The target is a FeoA family protein from Jonesia denitrificans, a member of a family associated with bacterial ferrous iron uptake.

Target sequence: MSAQPSSGLKARLGSPNLTYFGLMLLADCPRGTIAHIRAVTAAPAHRQRLADMGLYPGQHISVLHDAPFGTRIIVVHRQRIAIDRDTTCHISVDLTQKDPS

The site centres on the target's strand from Q79 to D84. On one side lies a helix bearing H46, R49, L50 and M53, and on the other a surface formed by H65, A67, P68, F69 and I73.

The starting design is a 93-residue minibinder: GIERDEWNLIRKGKTYKAVLFIDKETEEMALFVYDENGKLVPIEEEPELFDEERGIYAFRASDGKYFIVDLLPNGEVDIFFADSEEKAKKYLQ

Predicted complex (target, then binder):
């Protein structure tokens, strides 16, 4: 019986879109990663300032690398942002997974 | 030519915009920093602490904090905070 347990590989098949949801803090996001902001937790005035620079739910970001003193460097809208660790611990992200289109 | 680069910095619940100008031929640089209200943060015109071989320059602000400009080997530039002279010195050593 070699029917193949076809891998459902679906591949096959059914299609779908293969959606991956990575739930993590911006502080823990691997370097070189493209992600979407899921949530930003901060006092209202600070949250608004973060949003004004593009840090709001749904926004696409890239994580470049780390600088000293717990600073993380990211790119939003082609602008670089140096963010302290406390702030990155209050921003959650979802990793982006490309769909075949 | 003079290159201009803009950065946003976020630290301890505050946001800043930094604008760095570098003359690539003379390697002179000028750093301007604005707080979240758009007001110019007083910083010393020349870096108080620096290491030219590593490309690291620390500009002292009037409140005792430092803005560090790090000219990375790959041609990129990092701009970030050190909260004290002690931390700035530690990075330069």
């Amino acid at each position: 019986m070699s029917a193949q347990p076809s891998s459902g590989l679906k591949a096959r098949l059914g299609s779908p879109n293969l959606t991956y949801f990575g739930l993590m803090l911006l502080a823990d996001c691997p370097r070189g990663t493209i992600a979407h902001i899921r949530a930003v937790t901060a006092a209202p005035a600070h949250r608004q300032r973060l949003a004004d620079m593009g840090l709001y739910p749904g926004q696409h970001i890239s994580v470049l690398h780390d600088a000293p003193f717990g600073t993380r460097i990211i790119v939003v809208h082609r602008q670089r942002i140096a963010i302290d660790r406390d702030t990155t611990c209050h921003i959650s992200v979802d990793l982006t997974q490309k769909d075949p289109s | 030519g003079i290159e201009r680069d803009e950065w946003n910095l976020i630290r301890k619940g505050k946001t800043y915009k930094a604008v760095l100008f570098i003359d690539k031929e003379t390697e002179e640089m000028a750093l301007f920093v604005y707080d979240e209200n758009g007001k110019l943060v007083p910083i010393e015109e020349e870096p108080e602490l620096f290491d030219e071989e590593r490309g690291i320059y620390a500009f002292r602000a009037s409140d005792g904090k430092y803005f560090i400009v790090d000219l990375l080997p790959n041609g990129e530039v990092d701009i970030f905070f050190a909260d004290s002279e002690e931390k700035a010195k530690k990075y330069l050593q």

Each round mutates the parent, meaning the best binder so far. All structures and outcomes here are computed predictions, with no experimental test behind them.

Round 1: are N8F and R11F a good idea or a bad idea for binding?

Result: A good idea; predicted affinity rises. Both sit in the binder's first strand, which pairs with the target's strand. F8 keeps the backbone hydrogen bonds to target R80 and A82 and adds Q79 to its contacts with M53 and I81. F11 rests against target D84, which arginine only grazed. The rings may help by burying more surface, and both are carried forward.

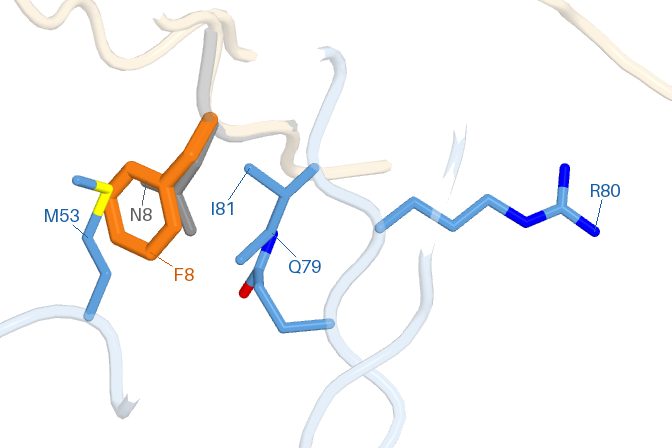
N8F beside target M53, Q79, R80 and I81, with the old side chain gray, the new one orange and the target's residues blue. Each close-up shows one of several predicted models, with close polar atoms joined by dashes; only those that persist from model to model count as bonds in the text.

Round 2: how do F8L and I10F alter the interaction with the target?

Result: The modelled interaction is diminished, so the parent stays. L8 keeps the same partners, while F10 reaches target H46 but loses I81 and I83. Isoleucine may fit better between the target's helix and strand, though the two mutations are not separated.

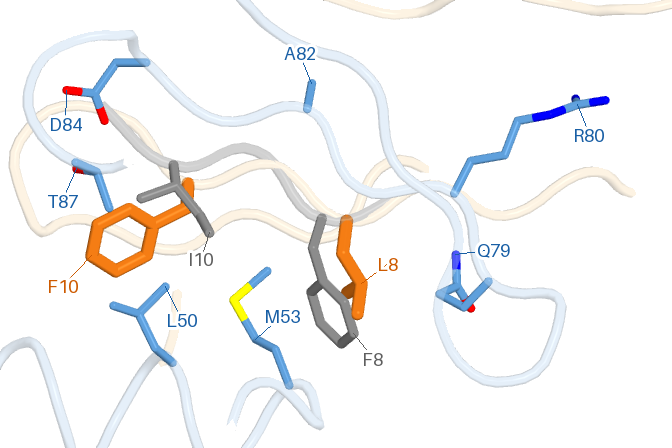
I10F and F8L with target L50, M53, Q79, R80, A82, D84 and T87.

Round 3: are F80L and A82I likely to strengthen binding?

Result: No, they are predicted to weaken it and are dropped. In the binder's seventh strand, F80 covers target A67, P68, F69 and T71, whereas leucine reaches only A67. Binder residue 82 meets target F69 either way, so losing the broad ring is the likelier cause.

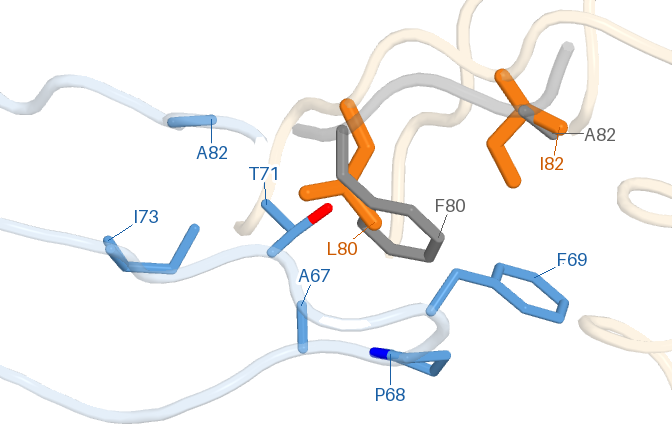
F80L and A82I near target A67, P68, F69 and T71.

Round 4: F8M with I10H, good or bad for binding?

Result: Bad; predicted binding drops sharply, and the parent stays. The variant has no reliable modelled placement. In the parent, I10 nestles among target L50, M53, I81 and I83, a greasy setting that may reject polar histidine, although F8M could contribute.

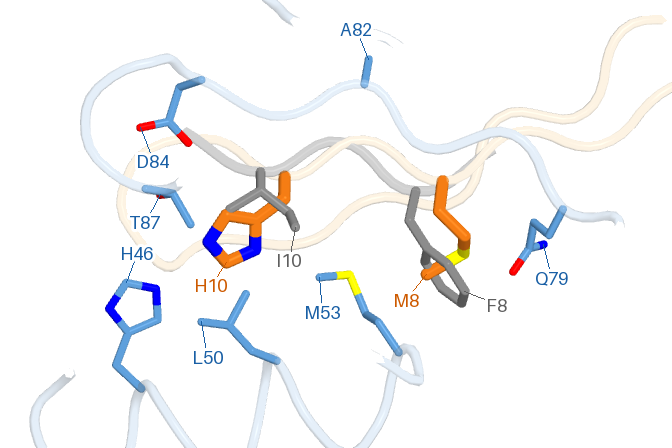
I10H and F8M with target H46, L50, M53, Q79, A82, D84 and T87.

Round 5: what do D78S and I79G do to the interaction?

Result: It is greatly diminished in the prediction, with no trustworthy bound structure, and neither is kept. The parent's D78 hydrogen-bonds to target H65, which serine may be too short to reach. Binder I79 hardly meets the target, but glycine there could destabilize the seventh strand.

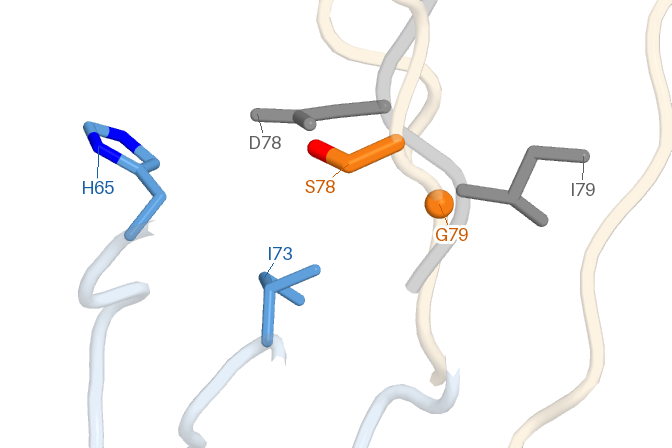
D78S and I79G beside target H65 and I73.

Round 6: is W7M likely to tighten binding?

Result: Yes, the predicted gain is large, and M7 joins the parent. Methionine keeps tryptophan's contacts with target I73, R80 and A82 and adds I81. Binder D78 also gains contact with target I73 and a salt bridge to R80. A slimmer, flexible side chain may let the surfaces settle together.

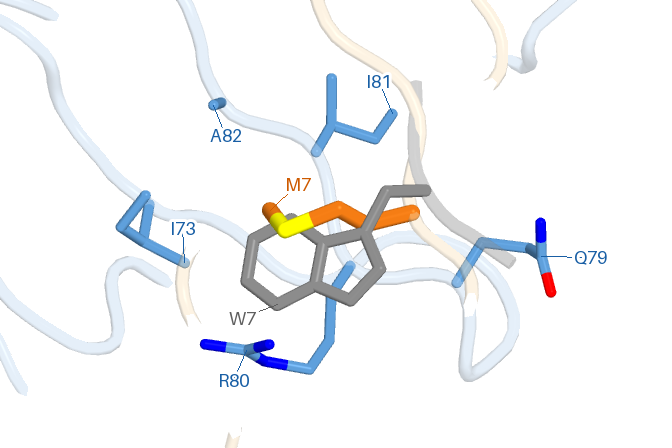
W7M among target I73, Q79, R80, I81 and A82.

Round 7: is F8L plus L9E a good move or a bad one?

Result: A bad one; computed binding falls steeply, and the pair is discarded. No dependable complex emerges. F8L still allowed one in round 2, so suspicion falls on L9E. The parent's L9 only brushes target A82, so a charge here may instead disturb the binder's own packing.

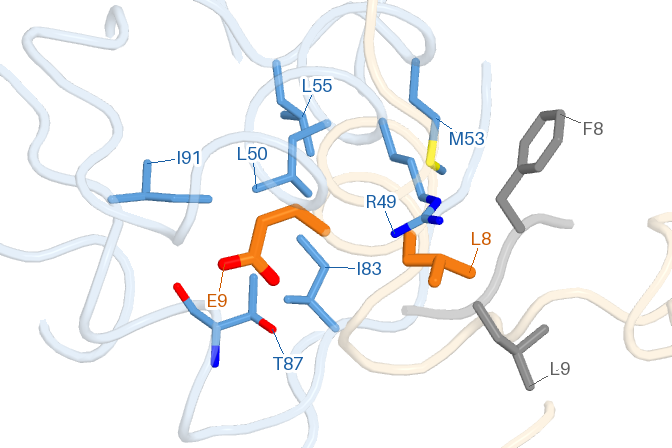
F8L and L9E overlaid on the parent's pose, near target R49, L50, M53, L55 and I83.

Round 8: how does the interaction respond to E36W and E76Y?

Result: It is predicted to weaken, so both glutamates stay. Binder loop residue 36 gains contact with target D52 and M53 but gives up its salt bridge to R49. Binder Y76 likewise loses the bridge to target R80. Extra bulk apparently does not repay the lost charge pairing.

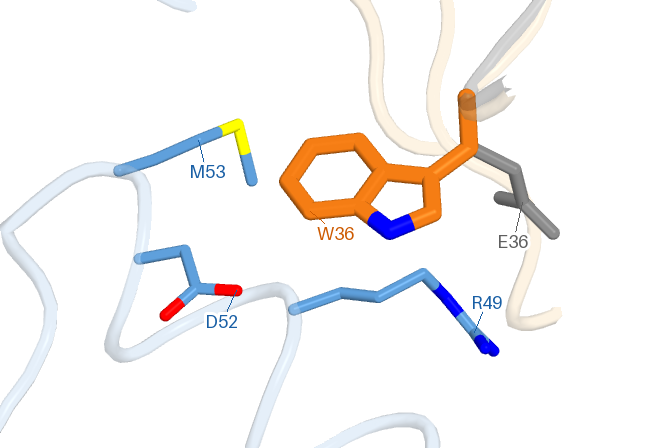
E36W beside target R49, D52 and M53.

Round 9: should L9D and Y91F strengthen binding?

Result: No, predicted binding is far weaker, and the parent stands. The variant cannot be placed with confidence. Phenylalanine retains the ring that Y91, in the binder's helix, lays against target P68 and F69, so another acid at position 9 seems the likelier culprit.

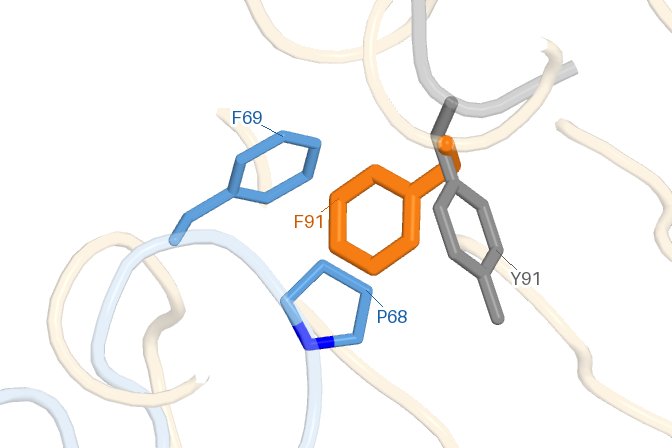
Y91F overlaid on the parent's pose, with target P68 and F69.

Round 10: L9V, good idea or bad idea?

Result: Neither, really. Predicted binding holds steady, and the parent keeps leucine. Both side chains only skim target A82, and a new contact between binder I68 and target F69 brings no clear benefit. This fits the idea that position 9 mainly needs to stay hydrophobic.

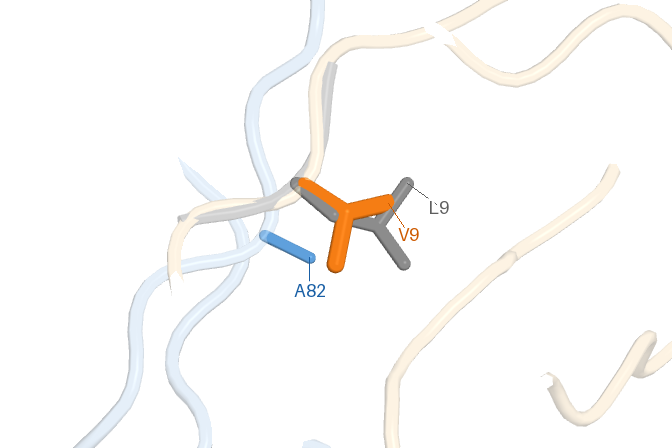
L9V beside target A82.

Round 11: how do G13K and Y91M change the interaction?

Result: The modelled interaction is enhanced, and both are carried forward. In the loop after the binder's first strand, K13 leans on target H46 and makes a backbone hydrogen bond to R49, residues that glycine scarcely reached. M91 keeps tyrosine's contacts with target P68 and F69. Either mutation could supply the gain.

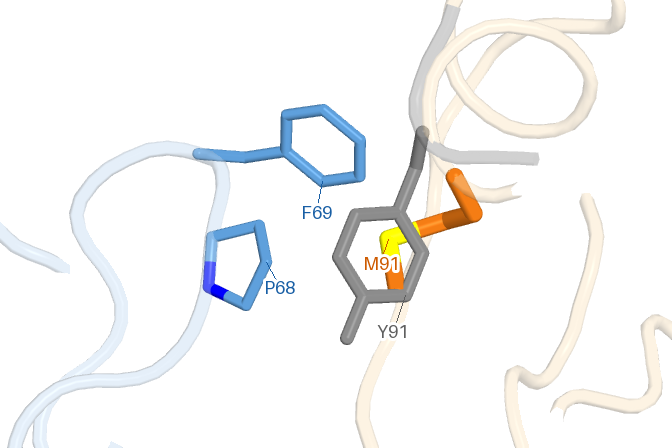
Y91M beside target P68 and F69.

Round 12: are L9V and M91Y likely to improve binding?

Result: No, they are expected to weaken it, and the parent stays. V9 now sits against target A82, while Y91 meets target P68 and F69 as methionine did. Since L9V alone was neutral earlier, methionine appears preferable at 91, though the contacts do not show why.

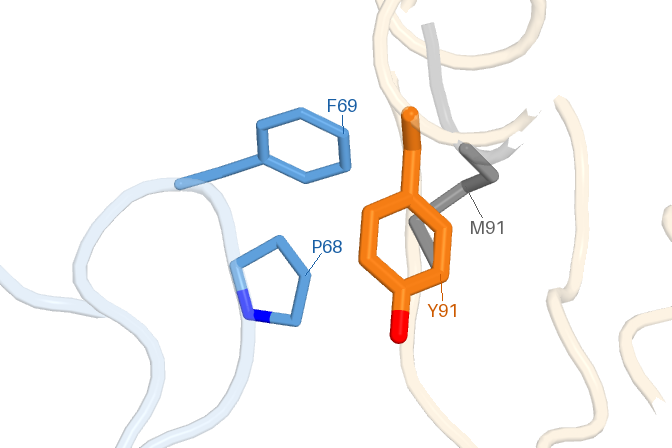
M91Y beside target P68 and F69.

Round 13: is F81M good or bad for binding?

Result: Neither; computed binding is about the same, and the mutation is not adopted. Either side chain at this seventh-strand position makes only glancing contact with target F69, so there is probably little to gain or lose.

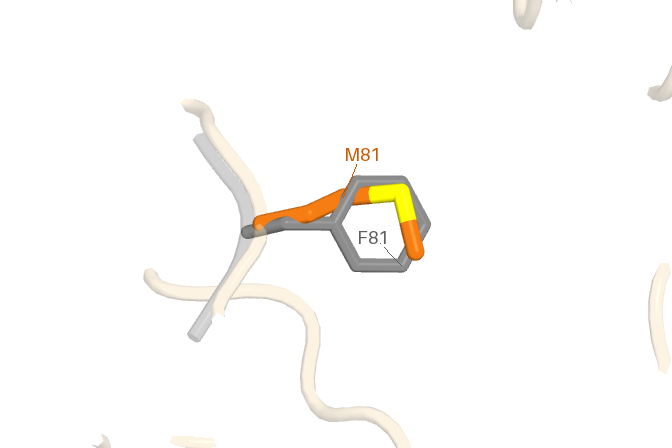
F81M, with no target residue close enough to be drawn.

Round 14: what effect do M7Y and A82L have on the interaction?

Result: They leave it essentially unaltered in the prediction, so the parent stays. Y7 keeps target R80 but loses I73 and A82. Binder L82 still meets target F69, although F80 and M91 no longer do. New contacts from binder L72 and E76 to target H65 may offset these losses.

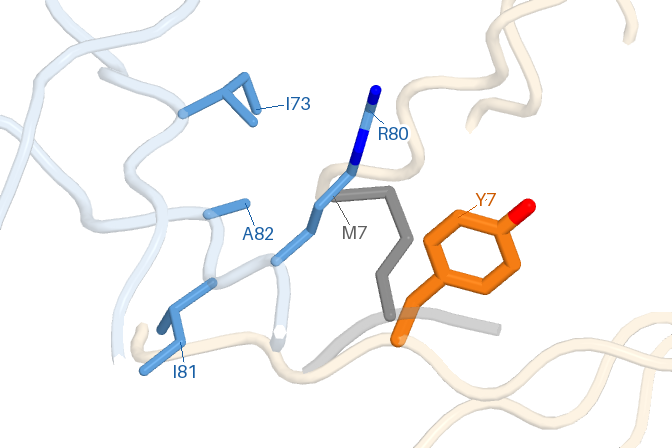
M7Y with target I73, R80, I81 and A82.

Round 15: are K13Y and K87W likely to make binding stronger?

Result: No, it is predicted to be far weaker, and both lysines stay. In the parent, K13 meets target H46 and R49, and the helix residue K87 meets target F69. Bulky rings may crowd these spots, but without a credible model of the complex the cause remains open.

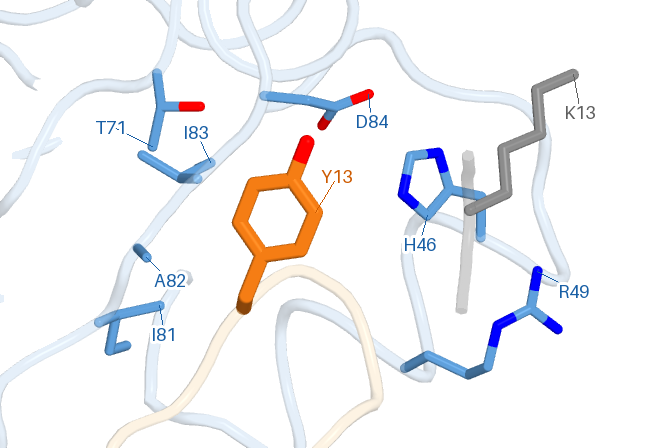
K13Y overlaid on the parent's pose, with target residues including H46, R49 and D84.

Round 16: F80Q, a good move or a bad one?

Result: A bad one; predicted affinity drops sharply, and F80 is retained. Glutamine only grazes target A67, P68 and T71, where the ring lay against A67, P68 and F69. Binder A82 also loses target F69. This nonpolar patch seems poorly served by a polar amide.

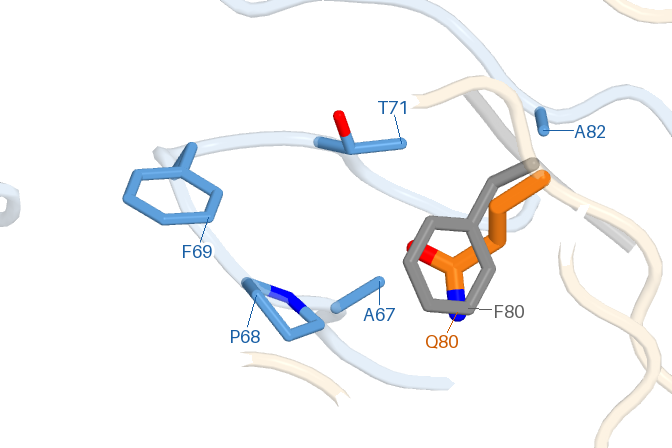
F80Q near target A67, P68, F69, T71 and A82.

Round 17: how does F11R alter the interaction?

Result: The computed interaction is greatly diminished, so F11 stays. Arginine adds a salt bridge to target D84, yet binder I10 loses target I83 and T87, and binder K13 loses target H46. The new charge pair may come at the price of shifting its neighbours out of place.

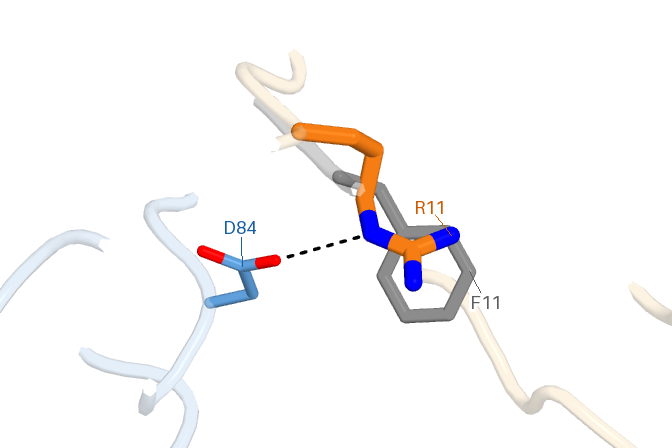
F11R beside target D84.

Which design comes out best overall?

It carries W7M, N8F, R11F, G13K and Y91M. Its interface is confidently modelled, and it is predicted to bind far better than the start.

Final sequence: GIERDEMFLIFKKKTYKAVLFIDKETEEMALFVYDENGKLVPIEEEPELFDEERGIYAFRASDGKYFIVDLLPNGEVDIFFADSEEKAKKMLQ

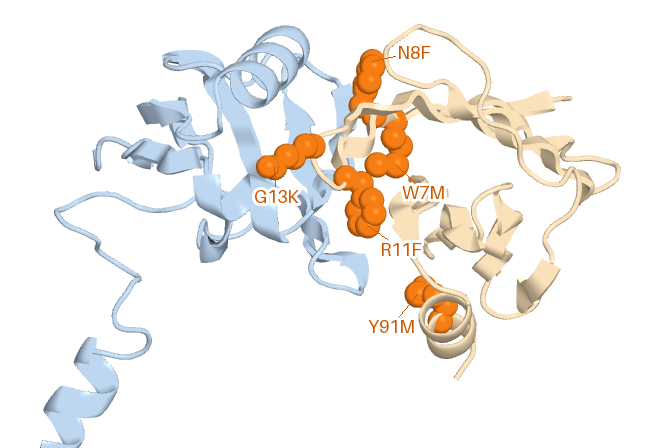
The final complex, with the target pale blue, the binder pale orange and side chains that differ from the start as orange spheres.

What does this target want from a binder?

The predictions favor a first strand that pairs with target R80, A82 and D84 through the backbone of binder positions 8 and 10. Its preferred side chains are hydrophobic: methionine over tryptophan at 7, phenylalanine at 8 and 11, and isoleucine at 10. They also favor an aromatic ring at binder 80 and probably methionine at 91, both against target P68 and F69. Around these, the best design sets K13 against target H46, E36 against target R49, and D78 against target H65 and R80.

The clearest things to avoid are glutamine at binder 80 and arginine at 11, despite its salt bridge. Paired mutations argue less directly against acids at 9, rings at 10, glycine at 79, aromatic replacements at 13 and 87, and removing the acids at 36, 76 and 78.